The target was HPr from Bacillaceae, a small phosphocarrier protein of a family known for its role in bacterial sugar uptake. The binding site lay mainly on its helices, where a hydrophobic patch was bordered by basic side chains, and the binder was a nanobody.

Target sequence: MMEQEITVTIKDGLHARPAADLVKKLGTVSSAVQLYSGQKEYNPKSIISLMSGTIKEGETIRVVVTGSDEEETMAWLNDFFAGKTL

Starting nanobody: QVQLQESGGGLVQAGGSLRLSCAASGTLSGALFRGWYRQAPGKEREFVAAISSGGDIHYADSVKGRFTISRDNAKNTVYLQMNSLKPEDTAVYYCAVLIDDVEGNDVGDYWGQGTQVTVSS

Predicted structure:
Amino acid sequence: MMEQEITVTIKDGLHARPAADLVKKLGTVSSAVQLYSGQKEYNPKSIISLMSGTIKEGETIRVVVTGSDEEETMAWLNDFFAGKTL
Amino acid sequence: QVQLQESGGGLVQAGGSLRLSCAASGTLSGALFRGWYRQAPGKEREFVAAISSGGDIHYADSVKGRFTISRDNAKNTVYLQMNSLKPEDTAVYYCAVLIDDVEGNDVGDYWGQGTQVTVSS
Repeated sequence: MMEQEITVTIKDGLHARPAADLVKKLGTVSSAVQLYSGQKEYNPKSIISLMSGTIKEGETIRVVVTGSDEEETMAWLNDFFAGKTL
Repeated sequence: QVQLQESGGGLVQAGGSLRLSCAASGTLSGALFRGWYRQAPGKEREFVAAISSGGDIHYADSVKGRFTISRDNAKNTVYLQMNSLKPEDTAVYYCAVLIDDVEGNDVGDYWGQGTQVTVSS
């Protein structure tokens, strides 16, 4: 299990396009992933979960990754939230 | 390209019902997300309800038990049945769809222009 706080630097935050990209990418990984924005929990493998709330640019989120590819998955997530994979 | 047109808004007394429709100009068969948002004056747009491609449904806590989302794939239409309306439900309601764009292989988000719902006390 890996846990990190990541600052979201995607322009305009986790809106529809990056949310869909995140769901698509995480559909290819074996690890379980959870995102926390304050008290709200998001399953980033679920588009409904991501679109039900608002993760804003500049916000710091808590990211938890558990699985056999958790190191690779966390590394990708750091790049993603930095706006590098879009 | 998909264009969305909402209809069914209007003025209704508290406790009343309205049914919103969102008609798409093209197929929604590739839709990842079909949903409704609303925005009251001076407030941020907030999530109301959505249905995924797999049929999973989610409602905001403030509307759960009063609103029902549904779809008709043959008509490329998404509906929002609103019962037991309250003045707090007064807002412009927007239809939104997120589609994996088959022609361009890109994910696109599409929004309607909104329909006004006004609930008088």

Residues are numbered sequentially along each chain, without an antibody numbering scheme. The target's patch comprised A16, A20, I47, I48 and M51, with S49, S52, R17, K24 and K56 around it. The starting nanobody met this surface with all three CDR loops and with framework residues Y37, E44 and F47. Each design was made from the running best and compared with it. All structures and changes in binding described here came from computation rather than experiment.

## Design 1: G104->L

The mutation G104->L in CDR3 left predicted binding essentially unchanged. Neither glycine nor leucine kept a lasting contact with the target, so the added hydrophobic surface apparently had nothing to cover. The starting nanobody remained the running best.

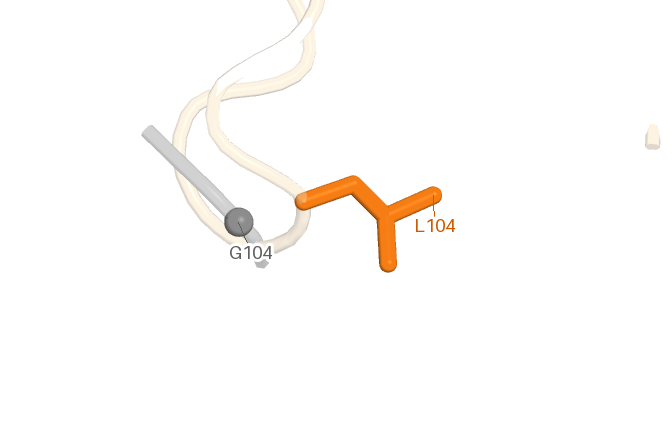
G104->L is shown with the old side chain in gray and the new in orange; target residues, blue in the close-ups, are too distant to appear here. These views use one predicted model apiece and draw its polar contacts as dashes; some don't hold up in repeat predictions, and the text doesn't count them.

## Design 2: L98->P

With L98->P in CDR3, predicted binding was reduced. The leucine had rested against target A16 and I47, whereas the proline variant could not be placed reliably on HPr. Proline has less reach and restricts the backbone, and either property may have contributed.

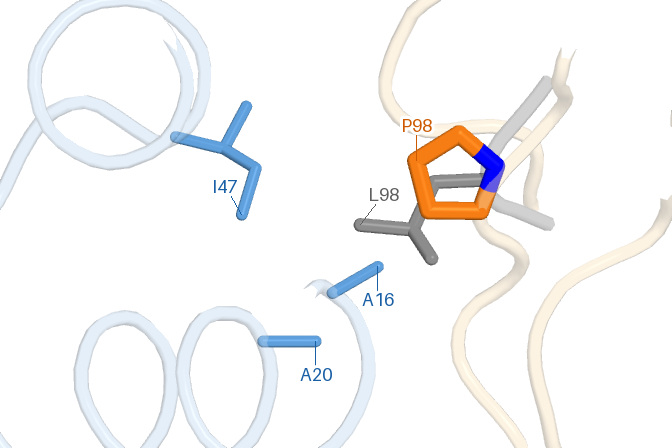
L98->P is shown beside target A16, A20 and I47.

## Design 3: L98->T

At the same position, L98->T reduced predicted binding and left the docking uncertain. Threonine lacks proline's backbone constraint, so the simplest explanation for both results was the loss of a hydrophobic side chain long enough to reach target A16 and I47. Leucine was retained.

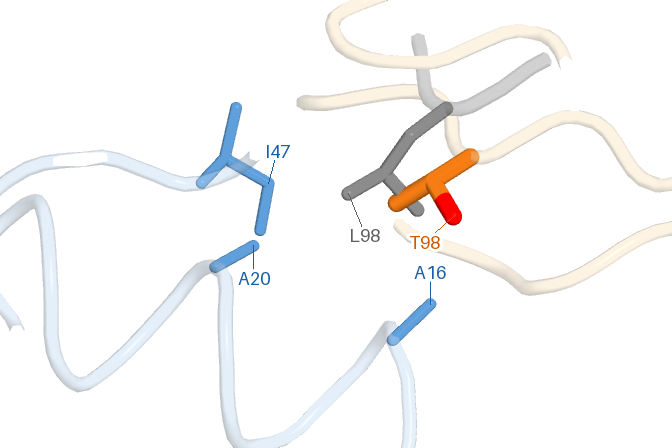
L98->T appears with target A16, A20 and I47.

## Design 4: A50->W and I51->W

Together, the CDR2 mutations A50->W and I51->W greatly reduced predicted binding. Both original residues had only grazed target I48, and the variant had no dependable binding geometry. Two indole rings may have been too bulky for this part of the nanobody, although their separate effects could not be told from this design. Neither was kept.

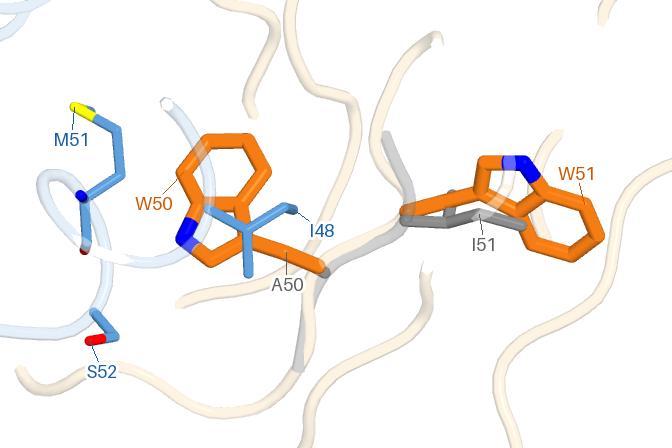
A50->W and I51->W are laid onto the earlier design's pose, near target I48, M51 and S52.

## Design 5: F33->V

Predicted binding was reduced by F33->V in CDR1. The phenyl ring had lain against target I48 and M51, and with valine the nanobody found no well-defined position. The smaller side chain probably covered too little of the hydrophobic patch, and the starting sequence still stood.

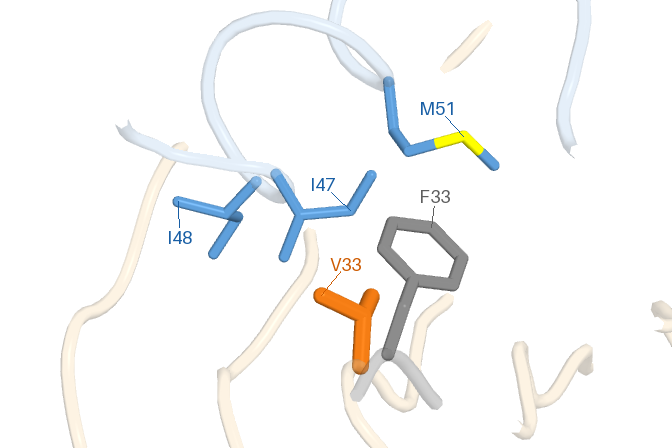
F33->V is shown facing target I47, I48 and M51.

## Design 6: H58->L

The CDR2 mutation H58->L improved predicted binding and gave a new running best. Both side chains contacted target I48, but leucine plausibly offered that aliphatic residue a better partner than the polar imidazole had.

The surrounding interface also shifted. Binder A50 settled against target I48, and binder L98 reached target M51. Meanwhile, binder E44 lost its salt bridge to target K56, and binder S52 and D109 eased away from target I48 and A16, respectively. The new hydrophobic packing seemed to outweigh these losses.

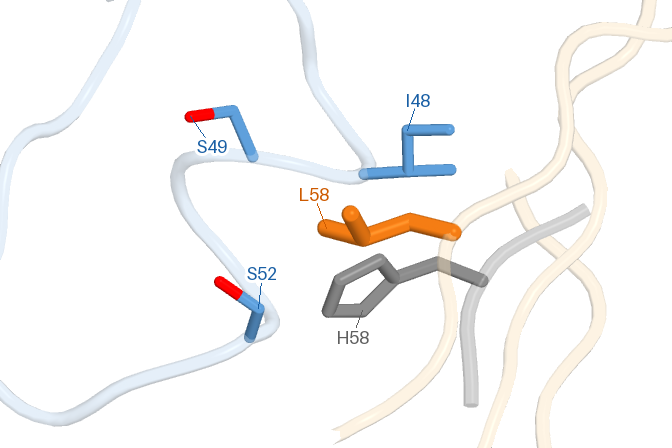
H58->L is shown with target I48, S49 and S52.

## Design 7: I57->Y

After I57->Y in CDR2, predicted binding stayed about the same. Tyrosine, like isoleucine, only skirted target I48, suggesting that this side chain had little part in recognition. Binder D109 regained contact with target A16 to no evident benefit, and the mutation was not carried forward.

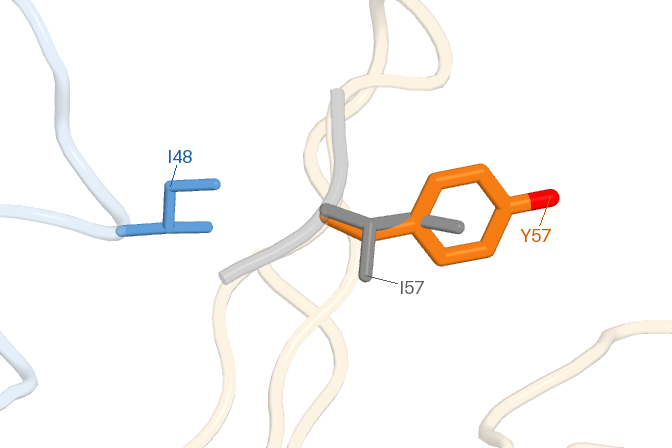
I57->Y appears near target I48.

## Design 8: L58->I

Exchanging leucine for its isomer, L58->I, reduced predicted binding. Isoleucine still met target I48, but binder L98 lost its contact with target M51. Because the two side chains share their size and nonpolar character, shape was the likely cause: branching nearer the backbone may have altered how the surfaces seated. Leucine stayed.

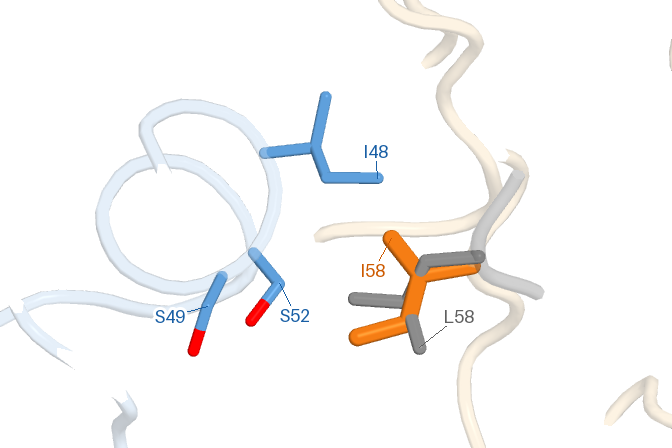
L58->I is shown beside target I48, S49 and S52.

## Design 9: I51->W

On its own, I51->W in CDR2 reduced predicted binding and was discarded. Contact with target I48 was marginal before and after, and binder D109 gained a contact with target A16, so the interface did not explain the loss. The tryptophan may have disturbed the nanobody's own packing beneath the loop.

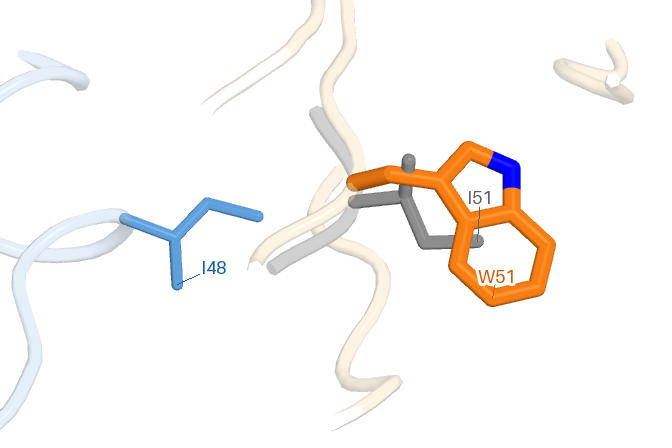
I51->W is drawn with target I48.

## Design 10: L32->F and F33->G

The paired CDR1 mutations L32->F and F33->G reduced predicted binding. The new F32 lay against target A20 and I47, which leucine had scarcely reached, and binder Y37 and D109 gained packing against target M51 and A16, respectively. Glycine, however, only brushed target I47 and M51, where F33 had covered I48 and M51. A ring one position earlier apparently could not replace the original, and the pair was dropped.

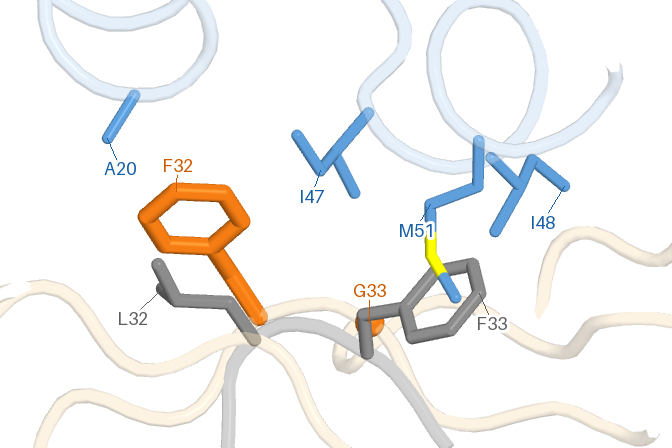
L32->F and F33->G are shown with target A20, I47, I48 and M51.

## Design 11: F33->V with L58 present

Made this time in the running best that carried L58, F33->V reduced predicted binding again. Here the complex was defined well enough to inspect: valine touched target I47 and I48 but lost the ring's contact with target M51. This supported the inference that the position needed phenylalanine's reach.

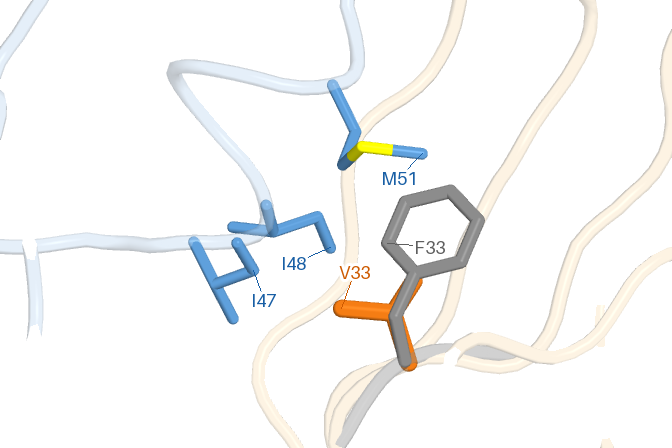
F33->V appears beside target I47, I48 and M51.

## Design 12: S52->Y

Predicted binding was sharply reduced by S52->Y in the binder's CDR2. The serine had sat just at the edge of target I48, and the tyrosine variant gave no trustworthy complex. A large ring probably could not fit where the small side chain had been, and serine was kept.

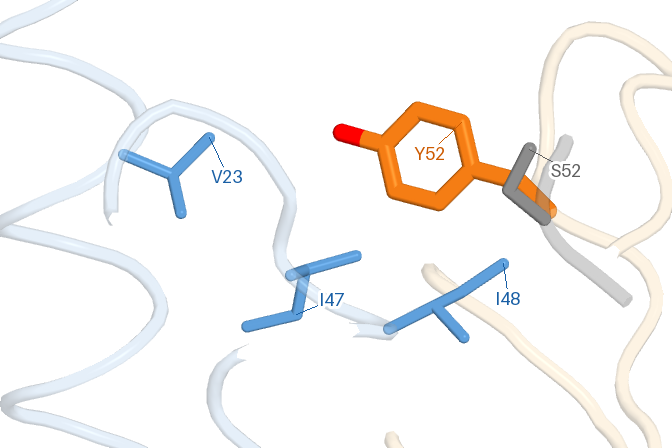
Binder S52->Y is shown with target V23, I47 and I48.

## Design 13: L58->Y

The CDR2 mutation L58->Y reduced predicted binding. Tyrosine preserved the contact with target I48 and extended to target S52, while binder E44 recovered its salt bridge to target K56 and binder D109 returned to target A16. These added contacts did not account for the outcome. As with histidine, a flat, partly polar ring may have suited the site less well than leucine, which was retained.

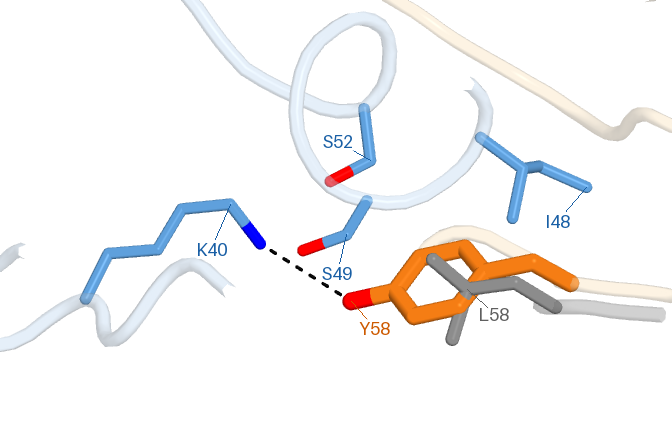
L58->Y is drawn among target K40, I48, S49 and S52.

## Design 14: L32->N and A50->M

Combining L32->N in CDR1 with A50->M in CDR2 strongly reduced predicted binding, and neither was kept. Binder L32 had been only loosely associated with target A20 and I47, whereas A50 had sat directly against target I48. The variant could not be docked with confidence. Crowding at binder position 50 would fit both this result and design 4, but that position was never changed alone, and the polar asparagine may also have mattered.

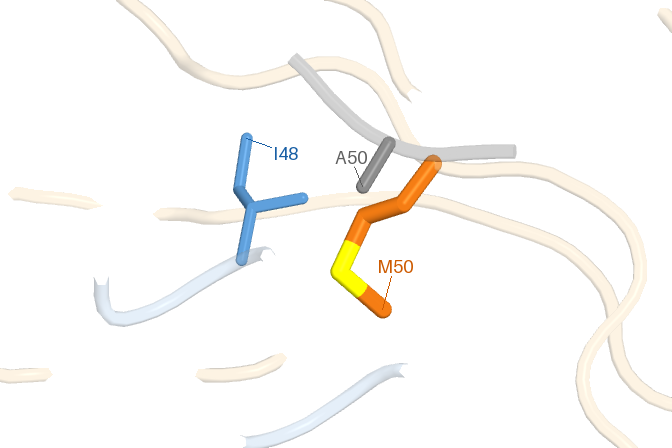
A50->M is shown next to target I48.

## Design 15: F33->L

With F33->L in CDR1, predicted binding was reduced. Leucine reached the same target residues, I48 and M51, and binder E44 and D109 regained their respective contacts with target K56 and A16. The identity of the partners therefore gave no explanation. Phenylalanine's broad face presumably covered them more fully, and it remained in the running best.

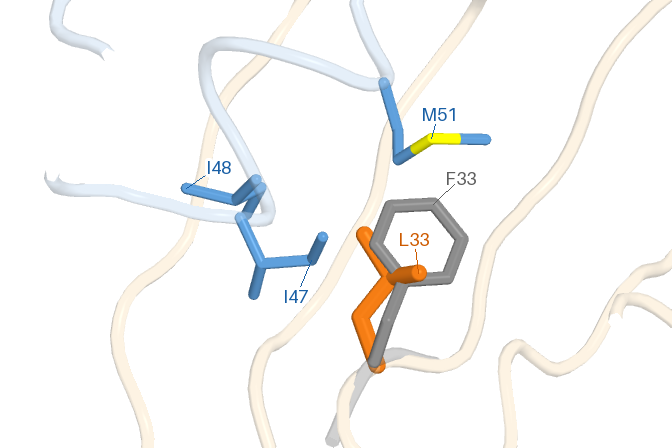
F33->L appears with target I47, I48 and M51.

## Design 16: F33->V and D100->Y

The combination of F33->V in CDR1 and D100->Y in CDR3 reduced predicted binding and was set aside. Valine contacted target I47 and M51 but gave up I48. Tyrosine traded the aspartate's salt bridge to target K24 for packing against target A20 and I47, while binder V102 came against that lysine. Since F33->V was already unfavorable alone, the result showed only that D100->Y did not rescue it.

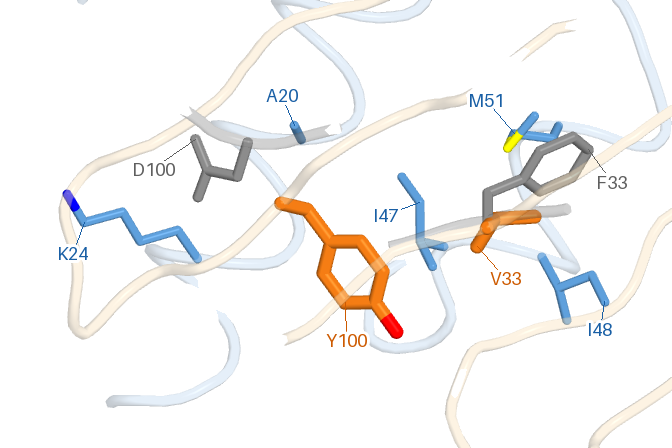
F33->V and D100->Y are shown with target A20, K24, I47, I48 and M51.

## Design 17: S52->K

The binder mutation S52->K greatly reduced predicted binding. Serine's glancing contact with target I48 disappeared, and lysine found no stable partner. Elsewhere, binder Y37 gained packing against target M51 and S52, and binder F47 against target I48, hinting that the nanobody had shifted. As with tyrosine, excess size was a plausible cause, perhaps compounded by a charge beside the hydrophobic patch. Serine again stayed.

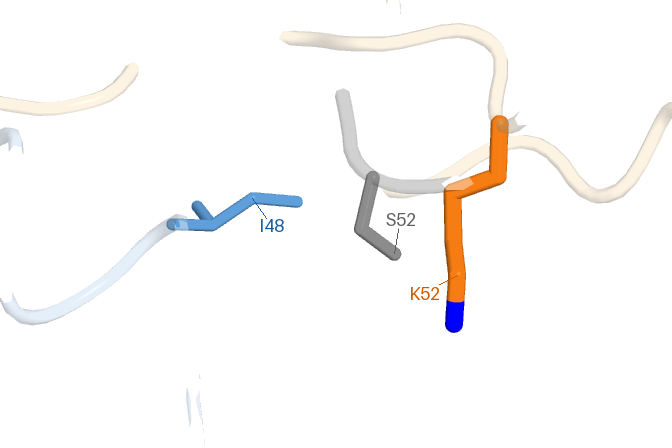
Binder S52->K is drawn near target I48.

## Design 18: V102->E and G108->Y

Predicted binding improved with the CDR3 mutations V102->E and G108->Y, and both entered the running best. Neither position held a persistent contact with the target before or after, so direct contacts did not explain the gain. Glutamate may have complemented the site's basic border from a distance, or replacing glycine may have steadied the loop. Neither mutation was tested alone.

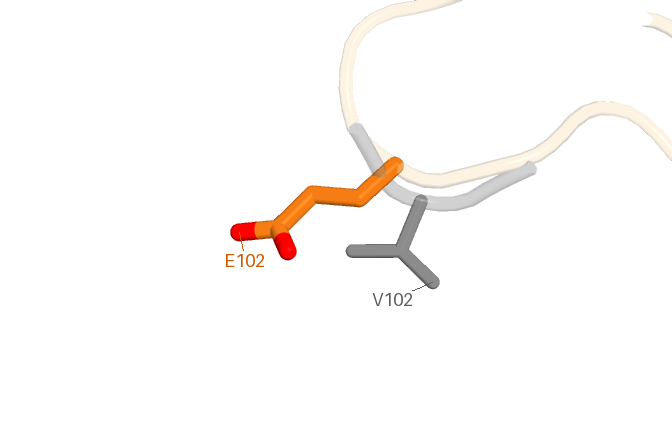
V102->E is shown with no target residue near enough to be drawn.

## Design 19: D109->F

The CDR3 mutation D109->F improved predicted binding and was kept. In the running best, the aspartate had lain against target A16; phenylalanine lay against target M51 instead. Binder L32, F47 and L58 gained contacts with target I47, I48 and S49, respectively. In exchange, binder L98 withdrew from target A16 and M51, and binder D106 lost a salt bridge to target R17. Aromatic rings pair well with methionine, and replacing a charge beside the hydrophobic patch with such a ring probably more than repaid those losses.

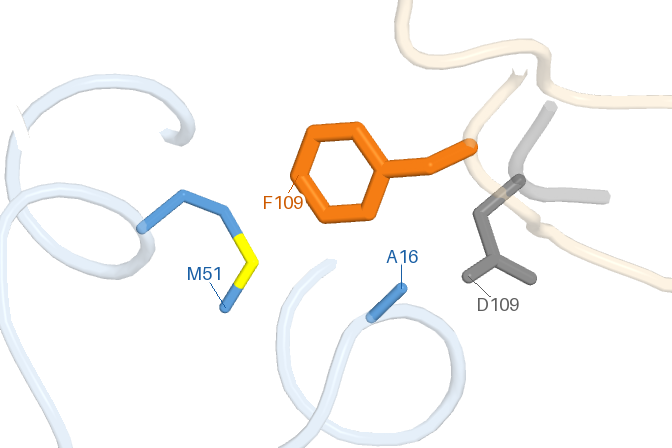
D109->F is shown with target A16 and M51.

## The resulting interface

Design 19 was the best overall, with predicted binding greatly improved over the start. It carried H58->L, V102->E, G108->Y and D109->F, and its interface was modelled with confidence.

Final nanobody: QVQLQESGGGLVQAGGSLRLSCAASGTLSGALFRGWYRQAPGKEREFVAAISSGGDILYADSVKGRFTISRDNAKNTVYLQMNSLKPEDTAVYYCAVLIDDEEGNDVYFYWGQGTQVTVSS

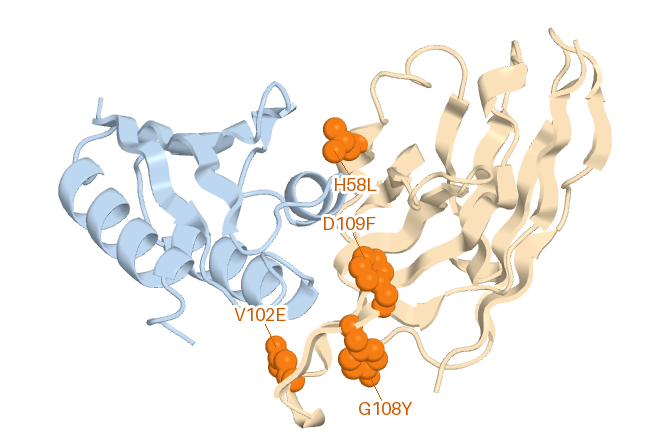
The whole final complex is shown with the target in pale blue, the binder in pale orange and the side chains that differ from the start as orange spheres.

The predictions favored a close hydrophobic fit around target I47, I48 and M51. Binder F33 spanned all three, with L32 and L98 against target I47, with F47, A50 and L58 around target I48, and with F109 on target M51. Binder V107 covered target A16, R17 and A20. Polar contacts framed this core: binder Y37 hydrogen-bonded to the backbone of target M51, binder N105 hydrogen-bonded to target R17, and binder D100 formed a salt bridge with target K24.

For a binder of this kind, the favored side chains were phenylalanine at 33 and 109, leucine at 58 and 98, and a small residue at 52 and probably at 50. E102 and Y108 were favored as a pair, for reasons that remained unclear. The changes to avoid were shrinking F33, shortening L98, enlarging the binder's S52, placing tryptophan at 51, and putting a polar ring or a beta-branched isomer at 58. Both improvements made at the contact surface came despite the loss of a salt bridge, suggesting that predicted binding to this target depended most on nonpolar side chains shaped to fit its hydrophobic patch.